Mutating a nanobody against an Adhaeribacter response regulator

The starting design is a 118-residue nanobody (VHH) that sits against a mostly helical face of its target, a response regulator from Adhaeribacter.

Target sequence: MPMIPQVFIIDDDEMSCYLTRFMLKLQQAASDIVTYFDAEEALKAIETGLEQGNLPNLILLDLNMPHLDGWEFLDALAPLEEKLTNKLKIFILTSSVDPYDEERSRAYSLVSGFLPKPLSAETANLFKQQFGVNNNE

Starting design: EVQLVESGGGLVQPGGSLRLSCAASGYTSSIIYIGWYRQAPGKGREFVAAIYSSGSTYYADSVKGRFTISRDNSKNTVYLQMNSLRAEDTAVYYCAAFAGGSYSGTYWGQGTQVTVSS

The predicted pose of the binder on its target:
């Protein structure tokens, strides 16, 4: 059964992370799920992964976080955009659907979608279909 | 807040070299990257090169192998060594820094003109 090799969840809210991880596991959507409560730590992980050829396939990104919010995380990736294109996709996963936020997200080439929390079973299965690969062993 | 001052622009012949400098001041400990963007007449601003606080460097494909980004021991001054310059490198070059924390955001210098002409 194909699974997404690696997903990052970037969200400072412990319950949101738990529910997102639970849904991904329930749908058998991802092999490796890494949670970052601090977007700056996630950024460092992306830098390291880019150098080592080990990037997540999918990032689920919250917008409202302390210190470095979701928009600032996206802005921090600007120099890496060319290197990350076609290697990973970002979906914003947010508590509410604000038309201004959704339109703003379209300016980020790495962002593939804008989704409401909580992550639904339907969406988790769509991710599995789009990003899943046969894990041959 | 972060303040950026560029220098080193000028007129140079094709195949020549130029070194740009960007000095950062203010809340520099929160800087995540310092880099360079450029804007040619009638075109949008495009990424050139960046150095992250980790020390990792990244380049646009159009400049890779010709340009080198580096920083001094203080990590507050960033250099762009531009070699094998071509006419299409002509642009205003902007230093940019992205900072996190209380003064989060992207900060821009005023720009320095680089002109490659025979």
């Amino acid at each position: 059964m194909p699974m997404i090799p690696q997903v990052f969840i970037i969200d400072d809210d412990e319950m949101s992370c738990y529910l997102t991880r639970f849904m991904l596991k329930l749908q058998q959507a991802a092999s490796d799920i890494v949670t970052y409560f601090d977007a700056e730590e996630a950024l460092k992980a992306i830098e390291t992964g880019l150098e080592q050829g080990n990037l997540p396939n999918l990032i689920l990104l919250d917008l409202n976080m302390p210190h470095l919010d979701g928009w600032e995380f996206l802005d921090a990736l600007a120099p890496l955009e060319e290197k990350l294109t076609n290697k990973l996709k970002i979906f914003i996963l947010t508590s509410s659907v604000d038309p201004y936020d959704e339109e703003r997200s379209r300016a980020y080439s790495l962002v593939s979608g804008f989704l409401p929390k909580p992550l639904s079973a339907e969406t988790a299965n769509l991710f599995k279909q789009q990003f899943g690969v046969n894990n041959n062993e | 807040e972060v303040q950026l001052v560029e220098s080193g622009g000028g007129l140079v012949q094709p195949g020549g070299s130029l070194r740009l400098s960007c000095a950062a001041s203010g809340y520099t400990s929160s800087i995540i990257y310092i880099g360079w963007y450029r804007q040619a007449p009638g075109k949008g601003r495009e990424f050139v090169a960046a150095i992250y606080s980790s020390g990792s460097t990244y380049y646009a494909d159009s400049v890779k192998g010709r340009f080198t980004i580096s920083r001094d021991n203080s990590k507050n001054t960033v250099y762009l060594q531009m070699n094998s310059l071509r006419a299409e490198d002509t642009a205003v070059y902007y230093c940019a820094a992205f900072a996190g924390g209380s003064y989060s955001g992207t900060y821009w210098g005023q720009g320095t003109q680089v002109t490659v002409s025979s």

Residues are numbered sequentially along each chain, without an antibody numbering scheme. Every structure and every verdict on binding here comes from computation, and none from experiment.

The binder's Y33, F47, A50 and Y52 gather around target P79. In CDR2, Y52 also reaches target L43, E47, A76 and L80, while Y58 lies against target L50 and L80, and S54 hydrogen-bonds to target E47. In CDR3, F98 and S104 meet the helix carrying target E72, and in CDR1, I32 touches target L68. At the framework edge, binder D61 forms a salt bridge with target K83, although like charges are also close: binder D61 to target E82, and binder K64 to target K83.

Each step mutates the working design, meaning the best design so far.

Step 1. What does Y59Q/F98M do to the starting design? Binder Y59 in CDR2 hydrogen-bonds through its backbone to target K83, and F98 in CDR3 rests on target E72, D75 and A76. Prediction: The predicted effect is positive, and both mutations enter the working design. M98 covers the same three target residues, while Q59 has no steady contact in this model. Binder Y58 gains contact with target K83, and binder Y52 loses target L43. Flexible methionine may follow the helix surface more easily than a rigid ring, but the mutations come together, so neither can take the credit.

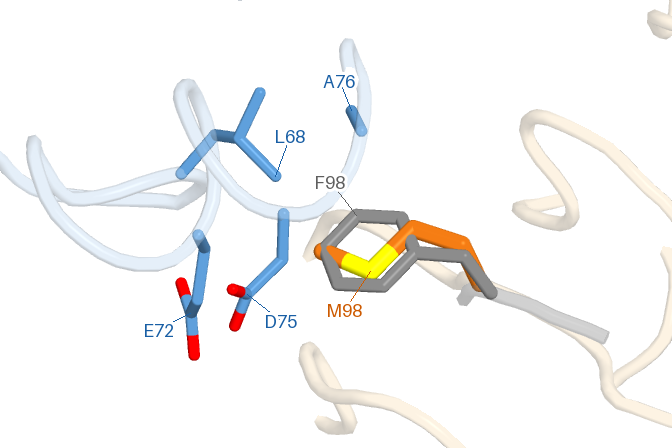
F98M beside target L68, E72, D75 and A76, with the old side chain in gray, the new one in orange and target residues in blue. Only one of the repeated predictions is pictured each time, with dashes for its possible hydrogen bonds; the text counts only contacts that most of the models share.

Step 2. How does G100D/G101R fare? These CDR3 glycines only graze the target, G100 at L68 and G101 at H67. Prediction: Predicted affinity decreases, and the working design keeps both glycines. The variant cannot be placed reliably on the target, so its contacts are unknown. Glycine permits backbone shapes that other residues resist, and two charged side chains may distort or crowd the loop.

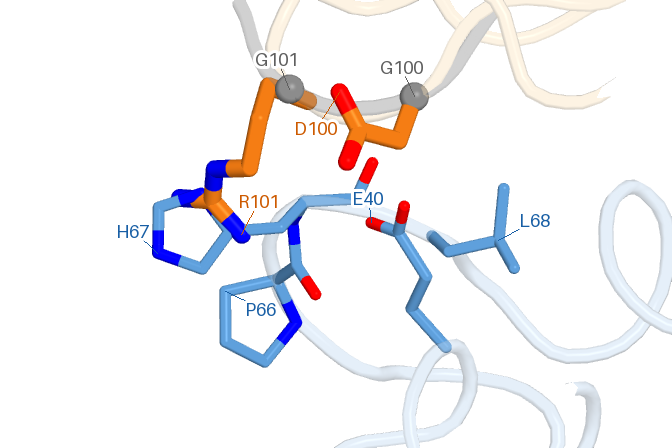
G100D/G101R, overlaid on the earlier design's pose, near target E40, P66, H67 and L68.

Step 3. What follows from Y58N? The binder's CDR2 tyrosine lies across target L50, L80 and K83. Prediction: The mutation is predicted to be deleterious and is dropped. No dependable binding arrangement emerges. Two leucines and the hydrocarbon stem of a lysine offer a largely nonpolar surface, which a short, polar asparagine probably cannot cover as a ring does.

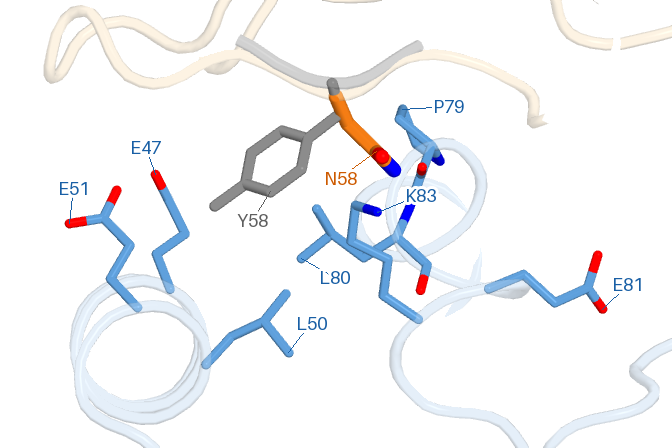
Y58N, superimposed on the earlier design's pose, with target residues including L50, L80 and K83.

Step 4. What is the effect of Y52V? Binder Y52 in CDR2 contacts target E47, P79 and L80 and hydrogen-bonds to the backbone of target A76. Prediction: Predicted affinity is much lower, so Y52 stays. The modelled complex is too uncertain to give new contacts. Valine is hydrophobic but short, and its side chain cannot hydrogen-bond, so it likely gives up both the ring's packing and the link to the target backbone.

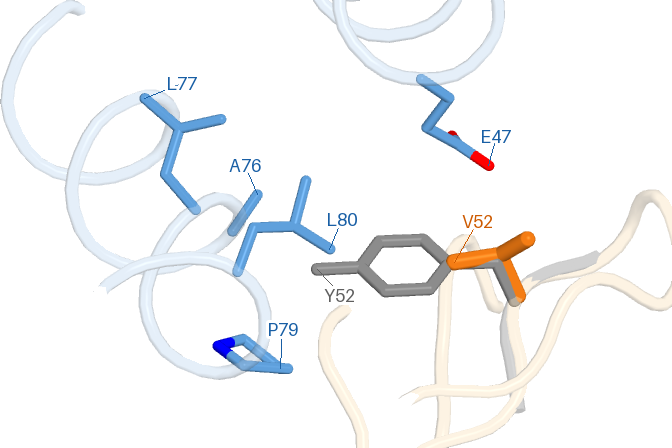
Y52V, laid onto the earlier design's pose, among target E47, A76, L77, P79 and L80.

Step 5. How does Y52W compare with the working design? A larger aromatic replaces the binder tyrosine that meets target E47, A76, P79 and L80. Prediction: The predicted effect is strongly negative, and the mutation is discarded. Again there is no trustworthy placement. Aromatic character alone appears insufficient: the wider indole may not fit between the target helices, and its NH would sit differently from tyrosine's hydroxyl.

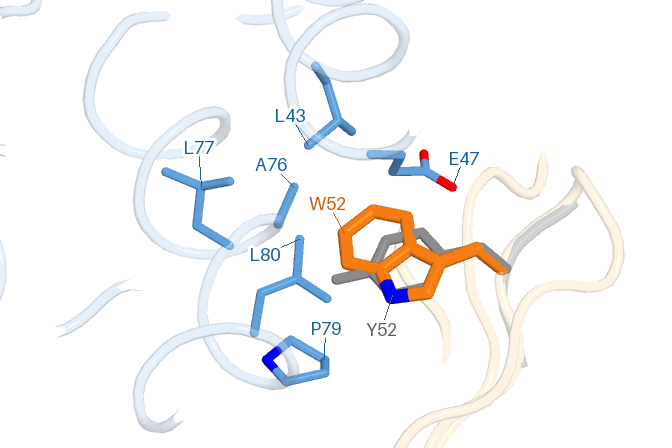
Y52W, overlaid on the earlier design's pose, with target L43, E47, A76, P79 and L80.

Step 6. What happens with Y52R? It puts a positive charge where the binder's tyrosine touches acidic target E47, along with A76, P79 and L80. Prediction: Predicted affinity decreases sharply, leaving the working design unchanged. The variant finds no convincing position on the target. Arginine could in principle pair with the glutamate, but much of this site is nonpolar, and a flexible, charged chain is probably a poor substitute for the ring.

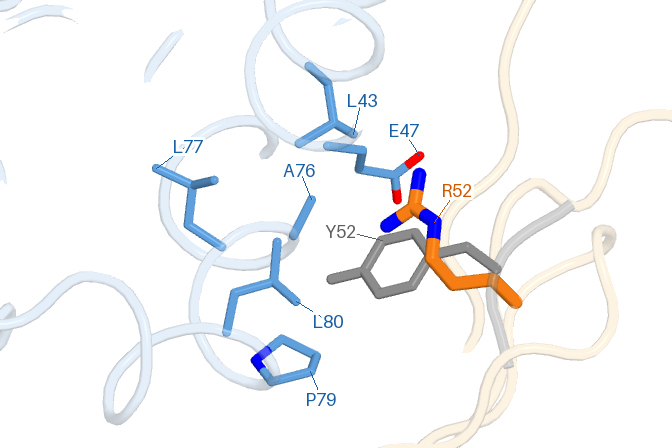
Y52R with target L43, E47, A76, L77, P79 and L80.

Step 7. What does S54H/G101S change? Binder S54 in CDR2 hydrogen-bonds to target E47, and binder G101 brushes target H67. Prediction: The pair is predicted to be roughly neutral and is not carried forward. H54 makes only faint contact with target E47, while S101 forms a backbone-to-backbone hydrogen bond with target H67. Binder Y58 also loses contact with target L50. A gain in one loop may offset losses in the other, though the two effects are not separated.

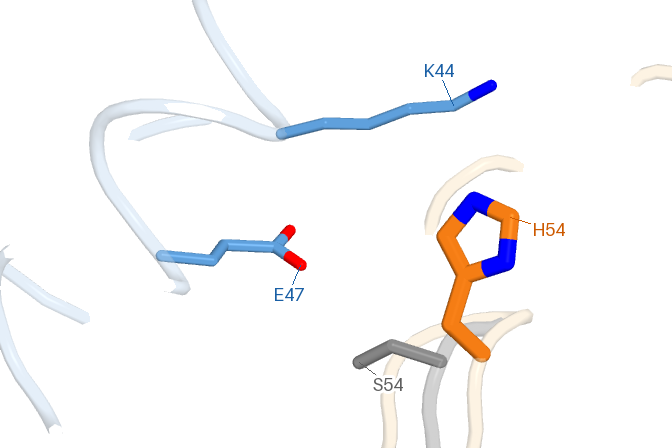
S54H next to target K44 and E47.

Step 8. What comes of G101L? The binder's glycine has only a glancing contact with target H67. Prediction: This is predicted to be strongly deleterious, and G101 is retained. The variant has no reliable pose to inspect. Since serine is tolerated here in step 7, glycine does not seem essential. Bulk is the likelier problem, which would also fit the arginine-containing pair in step 2.

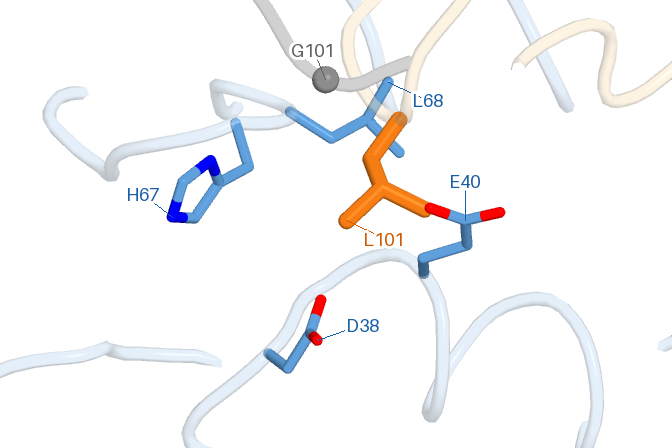
G101L, placed on the earlier design's pose, near target D38, E40, H67 and L68.

Step 9. How does the design respond to Y58F? The mutation removes the hydroxyl from the binder ring that rests on target L50, L80 and K83. Prediction: Predicted affinity increases greatly, and F58 joins the working design. The ring keeps those three contacts and adds target E47 and E51. Binder Y52 regains target L43, and binder S56 now lies against target E47. Without a hydroxyl that needs water or a bonding partner, the ring may settle more closely onto the leucines and draw the rest of CDR2 with it. Together with Y58N, this suggests a preference for a large nonpolar side chain.

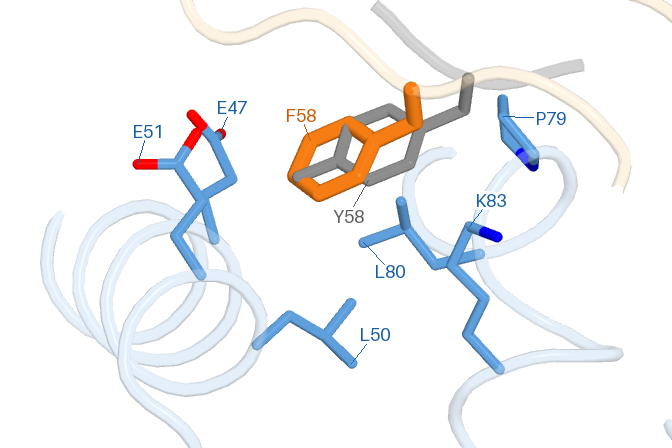
Y58F among target E47, L50, E51, P79, L80 and K83.

Step 10. What is the result of S53D? Binder S53 in CDR2 scarcely reaches target E40. Prediction: Predicted affinity is about the same, and the working design keeps S53. D53 brings its negative charge near target E40, and binder S56 loses a hydrogen bond to target E51. Both changes look unfavorable, so the contacts do not readily explain the outcome. Water may screen the charges at this edge of the interface.

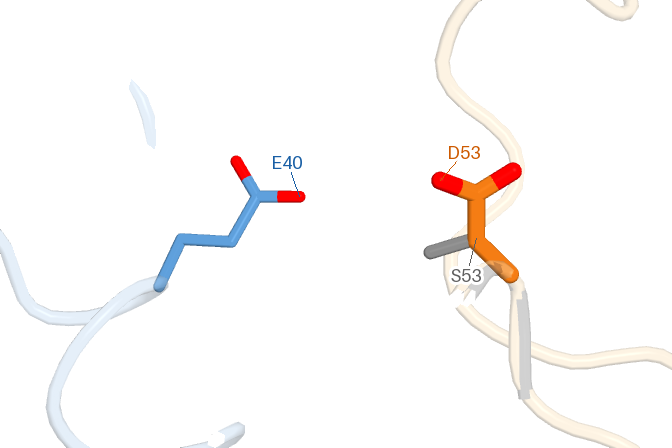
S53D beside target E40.

Step 11. What does Y33W do? Binder Y33 in CDR1 sits against target A76 and P79. Prediction: The mutation is predicted to be beneficial and becomes part of the working design. W33 preserves both contacts and adds a hydrogen bond to the backbone of target D75. The indole probably suits this spot because it offers a broad face to the proline and alanine while donating its NH to a backbone carbonyl.

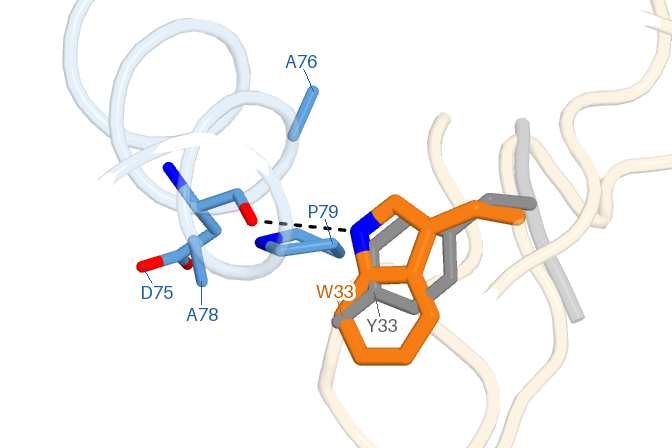
Y33W with target D75, A76, A78 and P79.

Step 12. How does Y52K/F58L fare? Binder Y52 touches target L43, E47, P79 and L80 and bonds to the A76 backbone, while binder F58 now covers target E47, L50, L80 and K83. Prediction: Predicted affinity is far lower, and neither mutation is kept. No well-defined complex is obtained. The earlier replacements of Y52 suggest that lysine could account for the loss by itself, so this step says little about leucine at binder position 58.

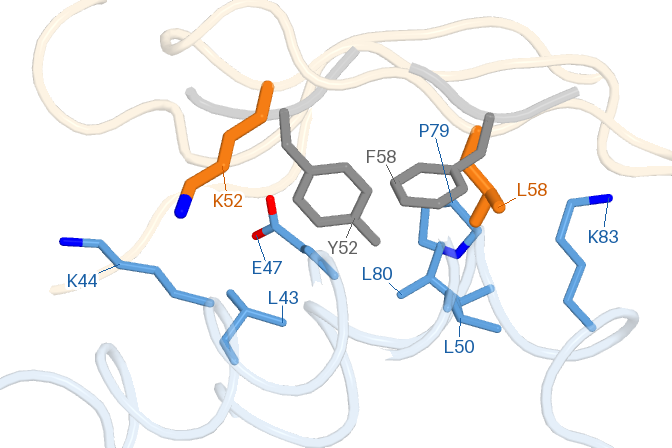
Y52K/F58L, superimposed on the earlier design's pose, with target L43, E47, L50, P79, L80 and K83.

Step 13. What follows from Y52R/S56V? Binder Y52 spans the site from target L43 and E47 to A76, P79 and L80, and binder S56 in CDR2 hydrogen-bonds to target E47 and E51. Prediction: The predicted effect is strongly negative, so the working design stands. The variant's placement is too doubtful to read contacts from. Valine has no hydroxyl to offer the glutamates, but Y52R alone is already very costly in step 6, which leaves the share of S56V unknown.

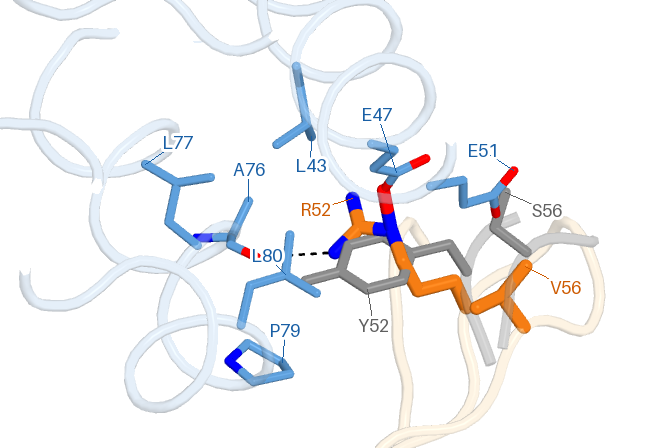
Y52R/S56V near target L43, E47, E51, A76, P79 and L80.

Step 14. What happens with S56R/F58E? Binder S56 bonds to the acidic target pair E47 and E51, and binder F58 lies on target E47, L50, L80 and K83. Prediction: The pair is predicted to be highly deleterious and is set aside. R56 contacts target E47 and L50 and forms a salt bridge with E51, but also approaches the positive K83. E58 touches target L80 and K83 and forms a salt bridge with the latter. Meanwhile, target K83 loses its salt bridge to binder D61 and a backbone hydrogen bond from binder Q59, both present in the working design, and binder Y52 loses target L43. The new charge pairs seem partly to displace existing interactions, and they probably cannot repay the loss of the ring over the leucines.

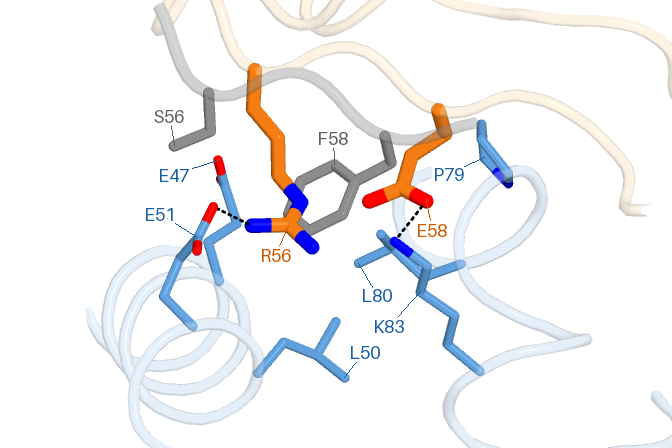
S56R/F58E among target E47, L50, E51, P79, L80 and K83.

Step 15. What is the effect of S54Y? The binder's small serine hydrogen-bonds to target E47. Prediction: Predicted affinity decreases steeply, and S54 remains. Y54 leans on target K44, and the bond to E47 is gone. Histidine also gives up that bond in step 7 with little net change, so either G101S compensates there or the larger tyrosine carries an added cost in fit.

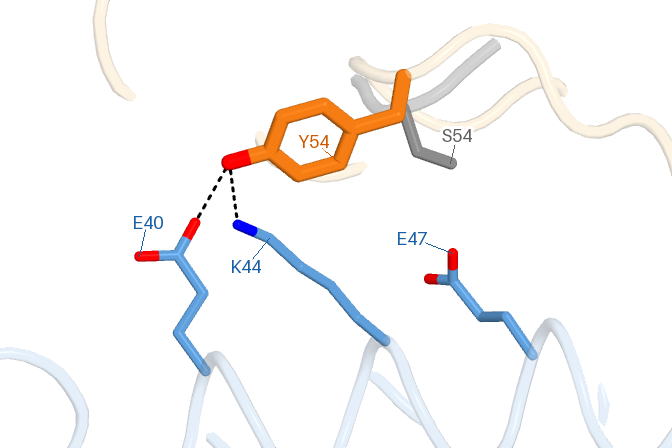
S54Y beside target E40, K44 and E47.

The best design overall is the one from step 11, carrying Y33W/Y58F/Y59Q/F98M. Its predicted affinity is much higher than that of the starting design, and its interface is modelled with confidence.

Final design: EVQLVESGGGLVQPGGSLRLSCAASGYTSSIIWIGWYRQAPGKGREFVAAIYSSGSTFQADSVKGRFTISRDNSKNTVYLQMNSLRAEDTAVYYCAAMAGGSYSGTYWGQGTQVTVSS

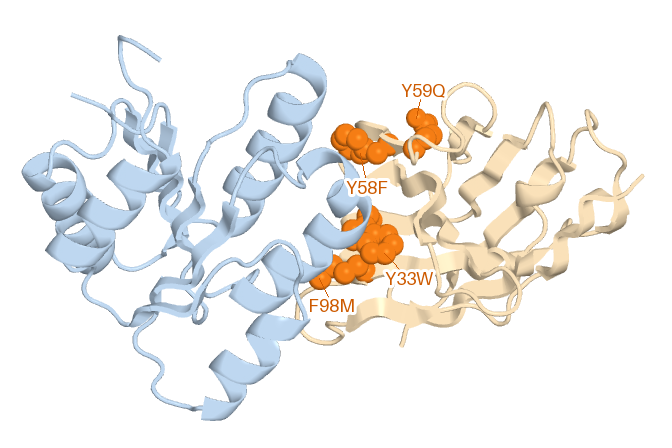
The whole final complex, with the target in pale blue, the binder in pale orange and the side chains that differ from the start as orange spheres.

The predictions favor a binder that covers the target's nonpolar patch at L50, A76, P79 and L80 with three particular aromatic residues. At binder position 52 they favor tyrosine, which combines ring packing with a hydrogen bond to the target A76 backbone. At position 58 they favor phenylalanine over the target leucines, and at position 33 tryptophan, which meets target P79 and bonds to the D75 backbone. Binder F47 and A50 complete the packing around that proline, though neither is varied.

Around this core, the favored design keeps small hydrogen-bonding serines at binder positions 54 and 56, facing target E47 and E51. Binder M98 and S104 lie along the helix at target E72, while binder D61 and the Q59 backbone hold target K83. M98 and Q59 are supported only as a pair.

The predictions disfavor replacing binder Y52, placing bulky residues such as tyrosine at 54 or leucine at 101, and trading the ring at 58 for a polar side chain. Although the site is rich in acidic residues, every variant that adds arginine or lysine has lower predicted affinity, so charge pairing is not favored when it comes at the expense of close aromatic packing or loop fit.